The starting design is a 125-residue nanobody modelled against small, acid-soluble spore protein I from Bacillaceae.

Target sequence: MNFNLRQAVLNNVTGSSQQQLEQTIVDAIQRNEEKMLPGLGVLFEVFWQHAEEQEKQHMLQTLETGLKQ

Starting design: EVQLVESGGRLVRTGGSLRLSCAASGYTASFPLMGWFRQAPGKEREVVAAINLSGDNMWYADSVKGRFTISRDNAKNTVYLQMNSLKPEDTAVYYCARLSALLLPADGVDSVLYWGQGTQVTVSS

The two are predicted to dock like this:
């Protein structure tokens, strides 16, 4: 298929500092539009692929807690 | 508050060249995805070009490929549009825009977070 979203988002954010990444994530959440969700998924994929096991476990605990509410 | 201010729009002859500038003010960090849009009389605003933070990935609308070049200078927090081989069809108000890095430039206006004020480009016969 001709979907290039993963690569396009990666190209857009490559070289971002932590501050720029935070701004990108917060802007997407605050706009609260469904079209932003796939791009947030790309960032999550990068996190998952590069995080150490302790970081993954902490994130999963936070998600589990948040989903119970 | 972030402000985008375009400059450089003017009257040029068909076949001529023009360089637009967009200065961003606000926090010192450069935005990851910036673009240029244009709105011709009686038409909707359309995306022309976009550039990522490092300046090594660019997107162009088919109508301007090979004629326009987007670039940026992050030290000056400025984005440029070099327009060559101008045609009367390029006559429009040109807008600088900050785009969401999580969307595609081809999504056009739907990808825009902030608009600039606009600068008029007129291409005469």
């Amino acid at each position: 298929m001709n979907f290039n979203l993963r690569q396009a988002v990666l190209n857009n954010v490559t070289g971002s500092s932590q501050q720029q990444l935070e701004q990108t994530i917060v802007d997407a959440i605050q706009r609260n539009e469904e079209k932003m969700l796939p791009g947030l998924g790309v960032l999550f994929e990068v996190f998952w692929q590069h995080a150490e096991e302790q970081e993954k476990q902490h994130m999963l605990q936070t998600l589990e807690t948040g989903l119970k509410q | 508050e972030v402000q985008l201010v375009e400059s450089g729009g003017r009257l040029v002859r068909t076949g001529g060249s023009l360089r637009l500038s967009c200065a961003a003010s606000g926090y010192t960090a450069s935005f990851p995805l910036m673009g240029w849009f244009r709105q011709a009389p009686g038409k909707e605003r359309e995306v022309v070009a976009a550039i990522n933070l490092s300046g090594d990935n660019m997107w162009y609308a088919d109508s301007v490929k090979g004629r326009f070049t987007i670039s940026r200078d992050n030290a000056k927090n400025t984005v440029y549009l070099q327009m060559n081989s101008l045609k009367p069809e390029d006559t429009a108000v040109y807008y600088c825009a900050r785009l969401s890095a999580l969307l595609l430039p081809a999504d056009g206006v739907d990808s825009v977070l902030y608009w600039g004020q606009g600068t008029q480009v007129t291409v005469s016969s």

The binder's CDR3 loop lies against the target's helices. Its Leu102 sits among the target's Thr24, Gly39, Leu40 and Leu43, while the backbones of its Ala101 and Leu103 hydrogen-bond to the target's Asn12. Binder Arg98 forms a salt bridge with target Asp27, and CDR1 and CDR2 meet the target's Asn11, Asn12, Gly15 and Gln20. Numbering is sequential along each chain and follows no antibody scheme.

All structures and outcomes here are computed rather than measured, with changes in binding reflecting how a structure prediction rates each variant's interface. Each trial edits the best binder so far, called the reference.

## Trial 1: L33Y, L102I

Binder Leu33 rests on the target's Asn12, and binder Leu102 on its Thr24, Gly39, Leu40 and Leu43. What happens with L33Y and L102I?

Result: Predicted binding is sharply reduced, and the starting design remains the reference. The binder can no longer be placed with confidence, so its new contacts are unknown. Isoleucine branches closer to the backbone and tyrosine is bulkier than leucine; either might spoil the fit.

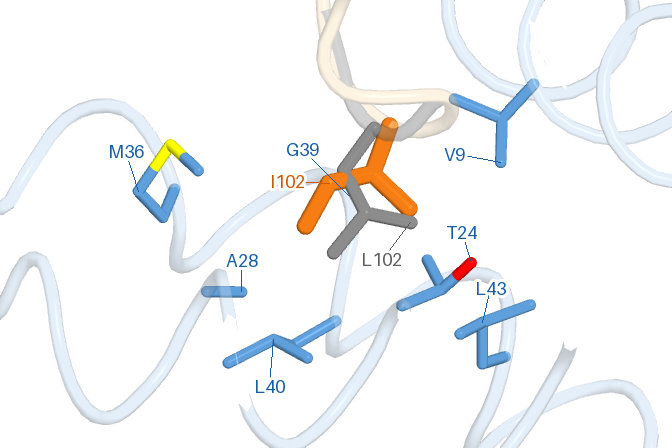
L102I near target Thr24, Gly39, Leu40 and Leu43, with the old side chain gray, the new one orange and target residues blue. Only one of the repeated predictions is pictured each time, with dashes for its possible hydrogen bonds; the discussion ignores those that don't recur across predictions.

## Trial 2: Aromatic side chains

Binder Phe31 and Val112 only graze the target's Gln23 and Arg31, respectively. Binder Arg98 meets target Gln23 and Asp27, and binder Leu102 occupies the patch around target Leu40. How do F31W, R98F, L102Y and V112Y fare?

Result: Computed binding goes down steeply, and no reliable pose emerges. Phenylalanine cannot keep the salt bridge, and tyrosine may crowd the leucine's site, but the four effects cannot be separated.

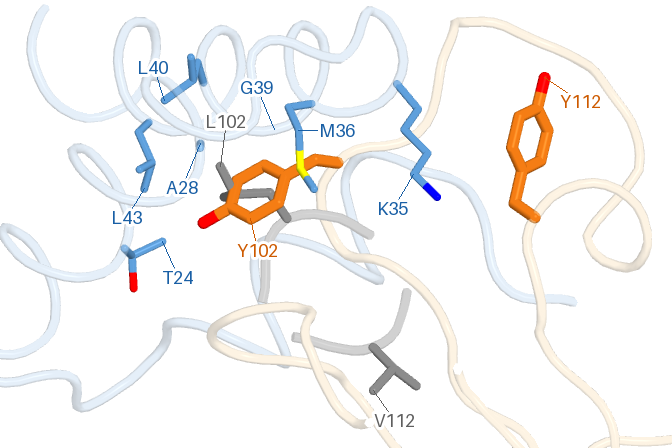
L102Y and V112Y with target Thr24, Lys35, Met36 and Leu40.

## Trial 3: A29Y, P32V, A101P

Binder Ala29 brushes target Gln19 and Gln20, binder Pro32 brushes target Asn12, Ser16, Gln20 and Thr24, and binder Ala101 offers a backbone hydrogen bond to target Asn12. What do A29Y, P32V and A101P do?

Result: Predicted binding is improved, and all three edits enter the reference. Tyr29 lies against target Gln19 and Val32 against target Gln20. Pro101 keeps the hydrogen bond and adds contact with target Val13 and Thr24, although binder Arg98 leaves target Gln23. Proline may fill a small space while stiffening the loop, but any of the edits could contribute.

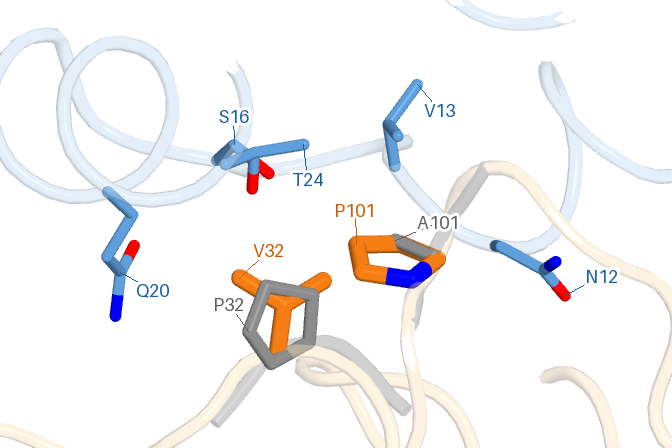
A101P and P32V with target Asn12, Val13, Gln20 and Thr24.

## Trial 4: P101S, L103V

Binder Pro101 touches target Val13 and Thr24, binder Leu103 touches target Lys35 and Met36, and both hydrogen-bond to target Asn12. What follows from P101S with L103V?

Result: There is a large drop in computed binding. Both backbone bonds survive, Val103 keeps the same partners, and binder Leu113 even gains a backbone bond to target Arg31. Ser101, however, loses the proline's packing. That is a plausible cause, though the shorter valine may also matter.

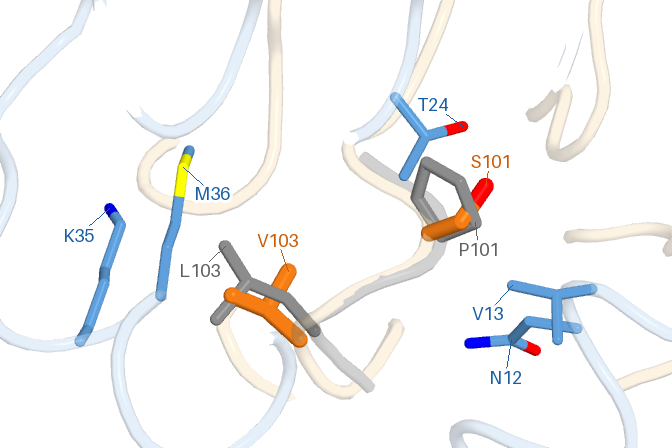
L103V and P101S with target Asn12, Val13, Thr24, Lys35 and Met36.

## Trial 5: Edits in all three loops

Binder Leu33 contacts target Asn12, and binder Leu53 now lies on target Gln20. Binder Ser100 skims target Met36, while binder Leu102 holds its largely nonpolar patch. What would you expect from L33E, L53Y, S100A and L102F?

Result: Predicted binding is greatly reduced. With no dependable pose, there are no contacts to explain why. A partly buried charge at position 33 or a rigid ring at 102 could each be costly.

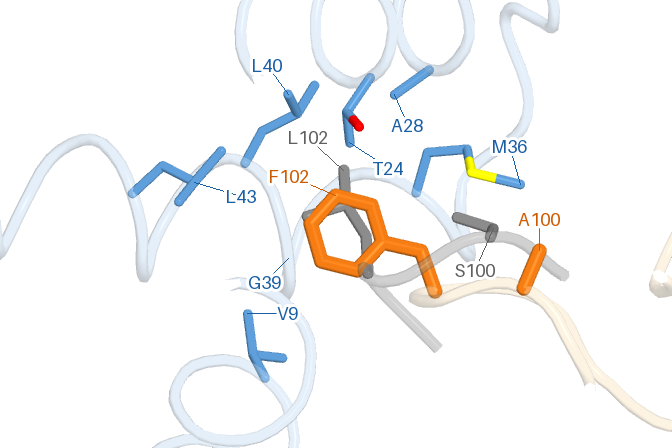
L102F and S100A with target Thr24, Met36, Leu40 and Leu43.

## Trial 6: L53V

Binder Leu53, in CDR2, leans on the target's Gln20. Does shortening it with L53V matter?

Result: Computed binding goes up, and the reference takes on Val53. The valine settles against target Gly15, while binder Leu113 trades contact with target Asp27 for a backbone hydrogen bond to target Arg31. Glycine leaves the target's backbone exposed, and a compact side chain probably fits that stretch of loop well.

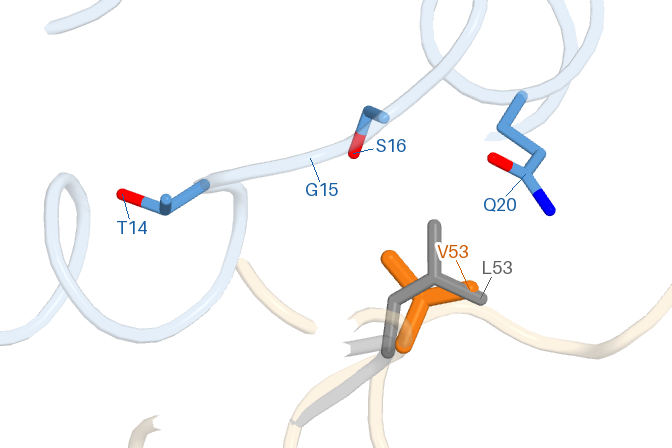
L53V with target Thr14, Gly15, Ser16 and Gln20.

## Trial 7: M58K

Binder Met58, also in CDR2, makes no lasting contact with the target. What does the positive charge of M58K do?

Result: Predicted binding is essentially unchanged, and the reference keeps methionine. Lys58 does not engage the target either, which probably explains the indifference.

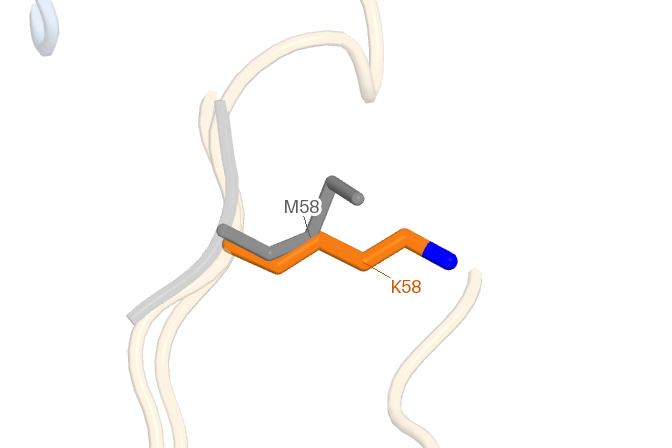
M58K, with no target residue close enough to be drawn.

## Trial 8: V53H, P101N

Binder Val53 sits on target Gly15. Binder Pro101 bonds to target Asn12 and fits against target Asn12, Val13 and Thr24. How are the more polar V53H and P101N received?

Result: Computed binding falls a long way, and the binder's placement becomes uncertain. Asparagine may be a poor substitute for proline's nonpolar ring, and histidine may be too large beside the target's loop.

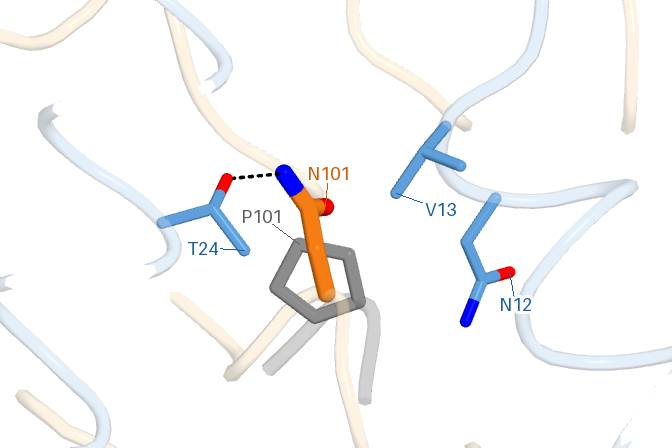
P101N with target Asn12, Val13 and Thr24.

## Trial 9: D56T, P101L

Binder Asp56 hardly reaches target Thr14, whereas binder Pro101 nestles among target Asn12, Val13 and Thr24. What if D56T accompanies P101L, which keeps that position nonpolar?

Result: Predicted binding is strongly reduced, with no trustworthy pose. Since Asp56 is peripheral, suspicion falls on Leu101: size and backbone shape may count for more here than hydrophobicity alone.

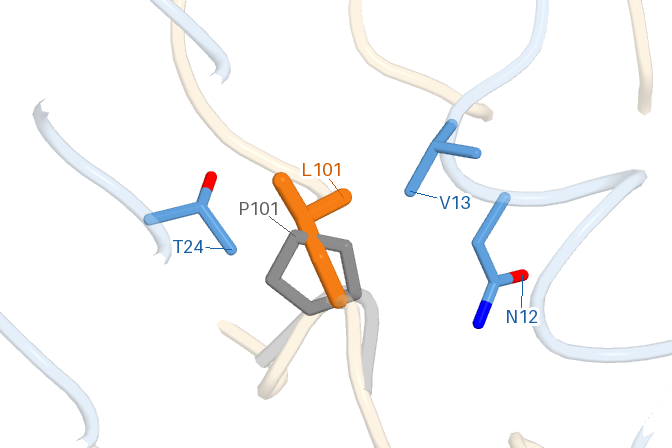
P101L beside target Asn12, Val13 and Thr24.

## Trial 10: L33H, N57S, P101F

The binder's Leu33 and Pro101 both touch target Asn12, and its Asn57 touches target Asn11. Where do L33H, N57S and P101F lead?

Result: Computed binding goes far down, and the complex has no well-defined arrangement. Phenylalanine may overfill the proline's space, although the other two edits could share the blame.

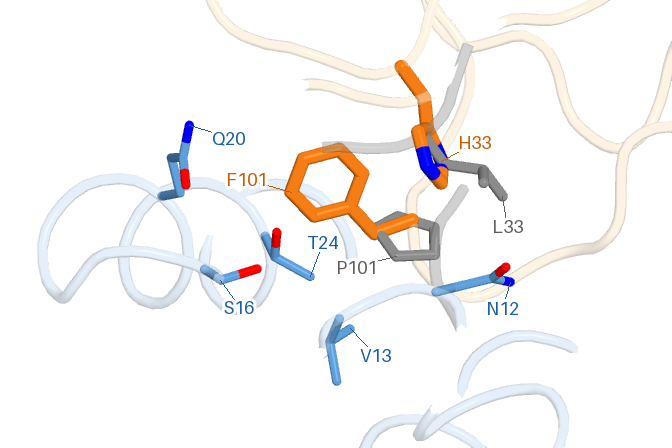
P101F and L33H with target Asn12, Val13, Gln20 and Thr24.

## Trial 11: V32Q, N57F, R98Q

The binder's Val32 and Asn57 contact target Gln20 and Asn11, respectively, and its Arg98 pairs with target Asp27. What is the net effect of V32Q, N57F and R98Q?

Result: Predicted binding stays about level, so the reference stands. Gln32 keeps target Gln20 and hydrogen-bonds to target Thr24, and Phe57 still meets target Asn11. The salt bridge disappears, as do the contacts of binder Tyr29 and Ser30 with target Gln20. Gains may offset losses, or the salt bridge may contribute little.

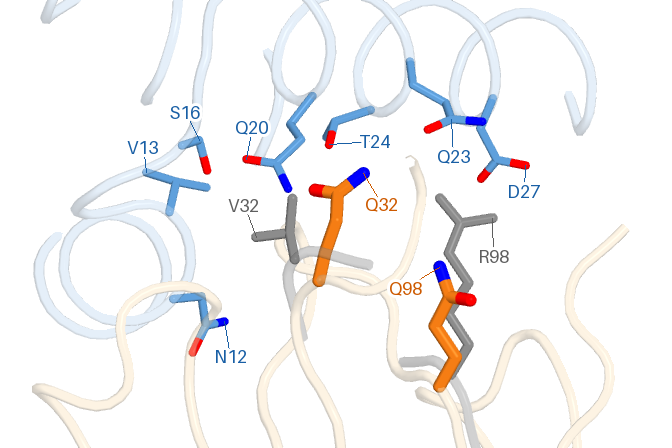
V32Q and R98Q with target Gln20, Gln23, Thr24 and Asp27.

## Trial 12: F31L

Binder Phe31, in CDR1, has no consistent contact with the target. Will F31L make a difference?

Result: Predicted binding is reduced. Leu31 gains a backbone hydrogen bond to target Gln20, and binder Leu113 touches target Asp27. However, binder Tyr29 and Ser30 let go of target Gln20, and binder Val53 leaves target Gly15. The phenylalanine seems to help position its neighbours without itself engaging the target.

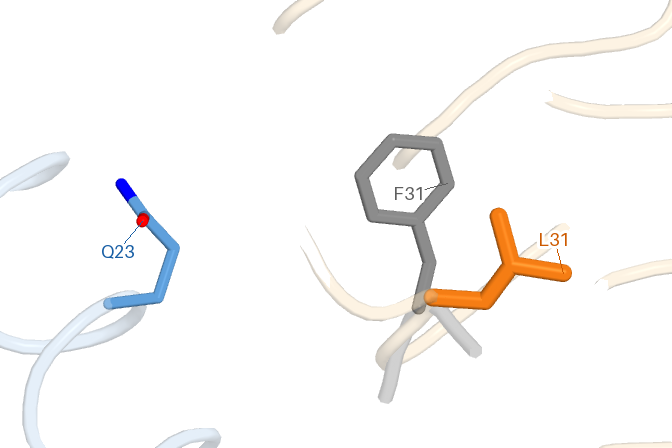
F31L beside target Gln23.

## Trial 13: Smaller side chains

Binder Phe31 stays off the target, binder Val32 touches target Gln20, and binder Leu102 spans target Thr24, Gly39, Leu40 and Leu43. What comes of F31M, V32A and L102V?

Result: Computed binding goes down. Neither Met31 nor Ala32 holds the target, and binder Tyr29 and Ser30 lose target Gln20. Val102 touches target Met36, Gly39 and Leu40 but no longer reaches Thr24 or Leu43. Lost reach is a reasonable explanation, alongside the removal of Phe31.

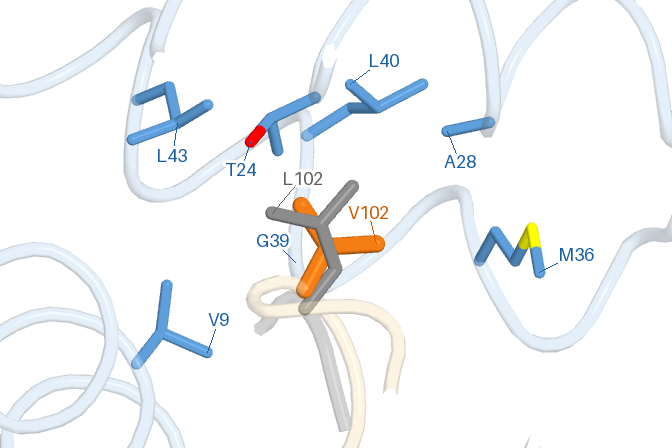
L102V with target Thr24, Met36, Gly39, Leu40 and Leu43.

## Trial 14: V32Y

Binder Val32 rests against the target's helical Gln20. How does this site respond to the larger ring of V32Y?

Result: This single edit reduces predicted binding sharply. Tyr32 reaches target Gln20 and Gln23, and binder Phe31 gains a backbone bond to that Gln20. Yet binder Tyr29 and Ser30 lose their hold on it, and binder Val53 parts from target Gly15. The ring probably gains its own contact by displacing its neighbours.

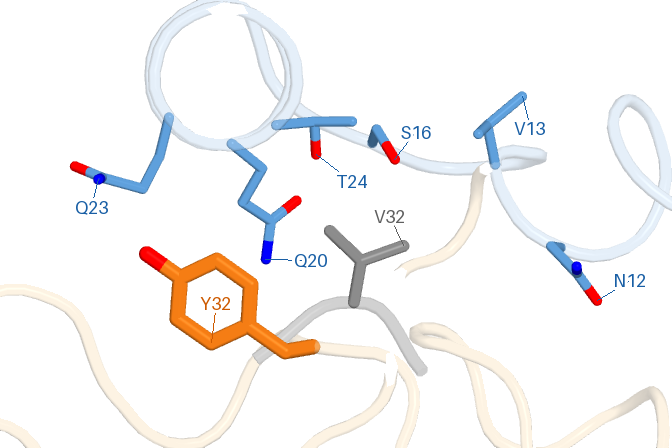
V32Y with target Ser16, Gln20, Gln23 and Thr24.

## Trial 15: Edits in CDR2 and CDR3

Binder Ser54 grazes target Thr14 and Gly15, binder Leu104 lies on target Leu5, and binder Met58 and Ala106 have no stable target partner. What about S54N, M58K, L104P and A106S?

Result: Predicted binding is improved, and all four edits are carried forward. Pro104 contacts target Leu5 and Ala8, Asn54 brushes target Gly15, and Ser106 brushes target Phe3. Binder Asn52 and Asn57 gain hydrogen bonds to the target backbone at Thr14 and Asn11, respectively. The proline's fit and a better-seated CDR2 may both help. Lys58, still out of contact and neutral on its own, is probably a passenger.

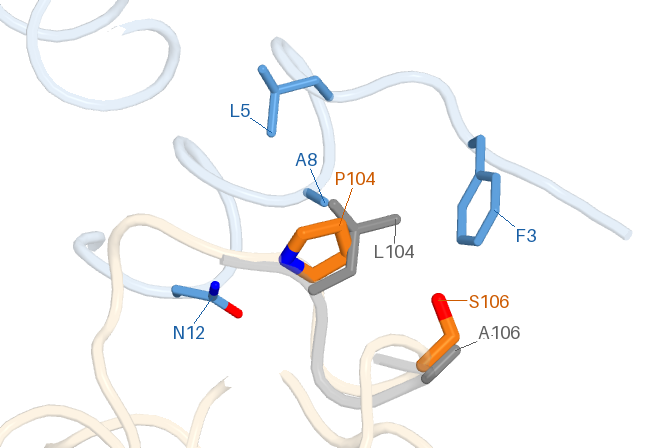
L104P and A106S with target Phe3, Leu5, Ala8 and Asn12.

## Trial 16: V32F, N54S, P104Y, P105L

Binder Val32 meets target Gln20, and binder Pro104 meets target Leu5 and Ala8. The binder's Asn54 and Pro105 lightly touch target Gly15 and Asn12, respectively. How do V32F, N54S, P104Y and P105L play out?

Result: Computed binding drops heavily. Tyr104 contacts target Asn4, Leu5 and Ala8 and bonds to the Leu5 backbone, while Leu105 loses touch. Phe32 shifts to target Gln23, and binder Ser30, Asn52 and Val53 each lose an interaction. The resemblance to V32Y points to the ring at 32, though removing two prolines may also loosen CDR3.

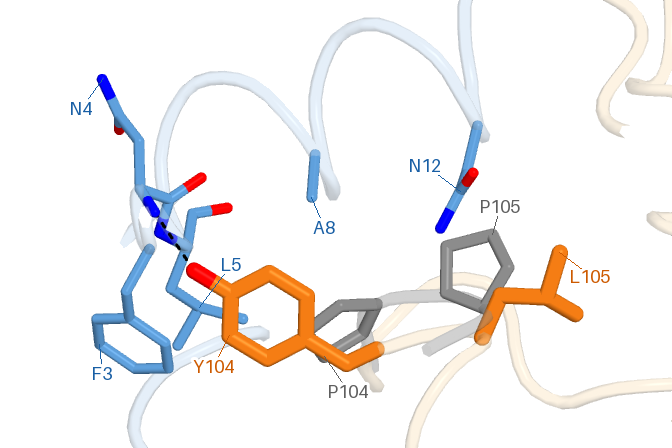
P104Y and P105L with target Asn4, Leu5, Ala8 and Asn12.

## Trial 17: L113W, Y114E

Late in CDR3, binder Leu113 lies against target Arg31, and binder Tyr114 has no regular target contact. What happens with L113W and Y114E?

Result: Computed binding goes up, and both edits join the reference. Trp113 covers target Asp27, Ala28, Arg31 and Met36, with a backbone bond to that arginine, and Glu114 forms a salt bridge with it. Binder Ser100 and Leu102 also settle on target Met36, although binder Arg98 comes near the like charge of target Arg31. Broader packing and charge pairing both plausibly contribute.

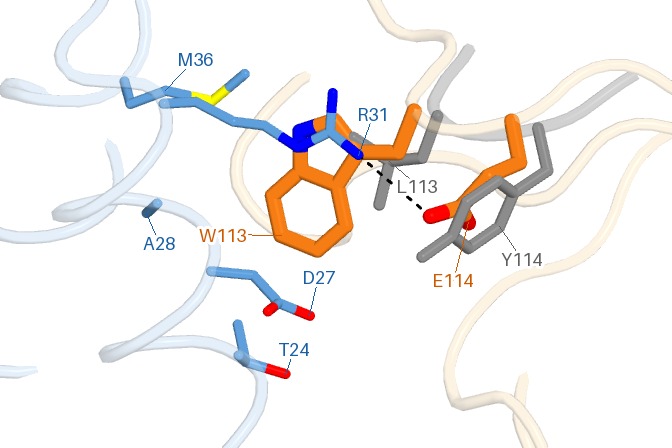
L113W and Y114E with target Asp27, Ala28, Arg31 and Met36.

## Trial 18: S30Y, P101Y

Binder Ser30 bonds through its backbone to target Gln20. Binder Pro101 does likewise to target Asn12 and touches target Thr24. What do S30Y and P101Y bring?

Result: Predicted binding is greatly reduced, and neither edit is kept. The pose is too uncertain to read, but the outcome matches the other trials with large residues at 101, suggesting crowding. Tyr30 may add to the cost.

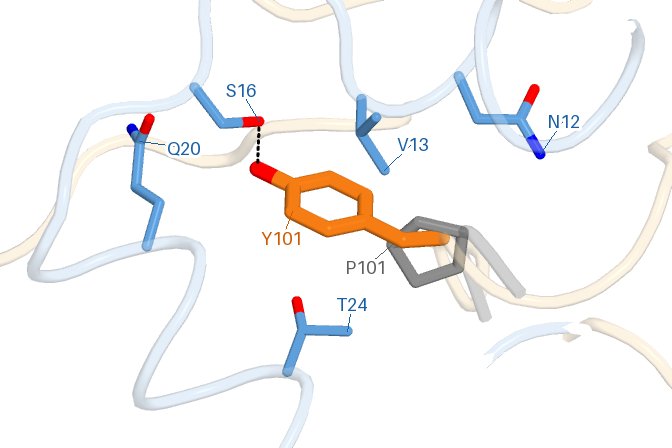
P101Y with target Asn12, Val13, Gln20 and Thr24.

The best design overall is the reference from trial 17, whose predicted binding is greatly improved over the start and whose interface is modelled with confidence. It carries A29Y, P32V, L53V, S54N, M58K, A101P, L104P, A106S, L113W and Y114E.

Final design: EVQLVESGGRLVRTGGSLRLSCAASGYTYSFVLMGWFRQAPGKEREVVAAINVNGDNKWYADSVKGRFTISRDNAKNTVYLQMNSLKPEDTAVYYCARLSPLLPPSDGVDSVWEWGQGTQVTVSS

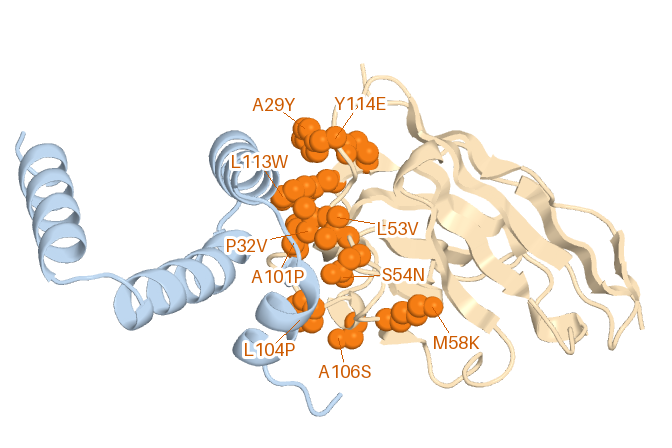
The whole final complex, with the target pale blue, the binder pale orange and side chains that differ from the start as orange spheres.

What, then, does this target want from a binder? The predictions favor a closely fitted, nonpolar CDR3. Binder Pro101 and Leu103 present their backbones to target Asn12, binder Leu102 reaches between target Thr24 and Leu43, and binder Pro104 covers target Phe3, Leu5 and Ala8. Around target Arg31, they favor a broad aromatic paired with an acid, as in binder Trp113 and Glu114.

In the binder's other loops, the predictions favor compact side chains at 32 and 53, facing target Gln20 and Gly15, and asparagines at 52 and 57 that bond to the target's backbone. They argue against an aromatic ring at binder position 32 and against giving up Phe31. Every variant that replaces the binder's Leu33, Pro101 or Leu102 also has lower predicted binding, though always with other edits present, so these residues are best left in place.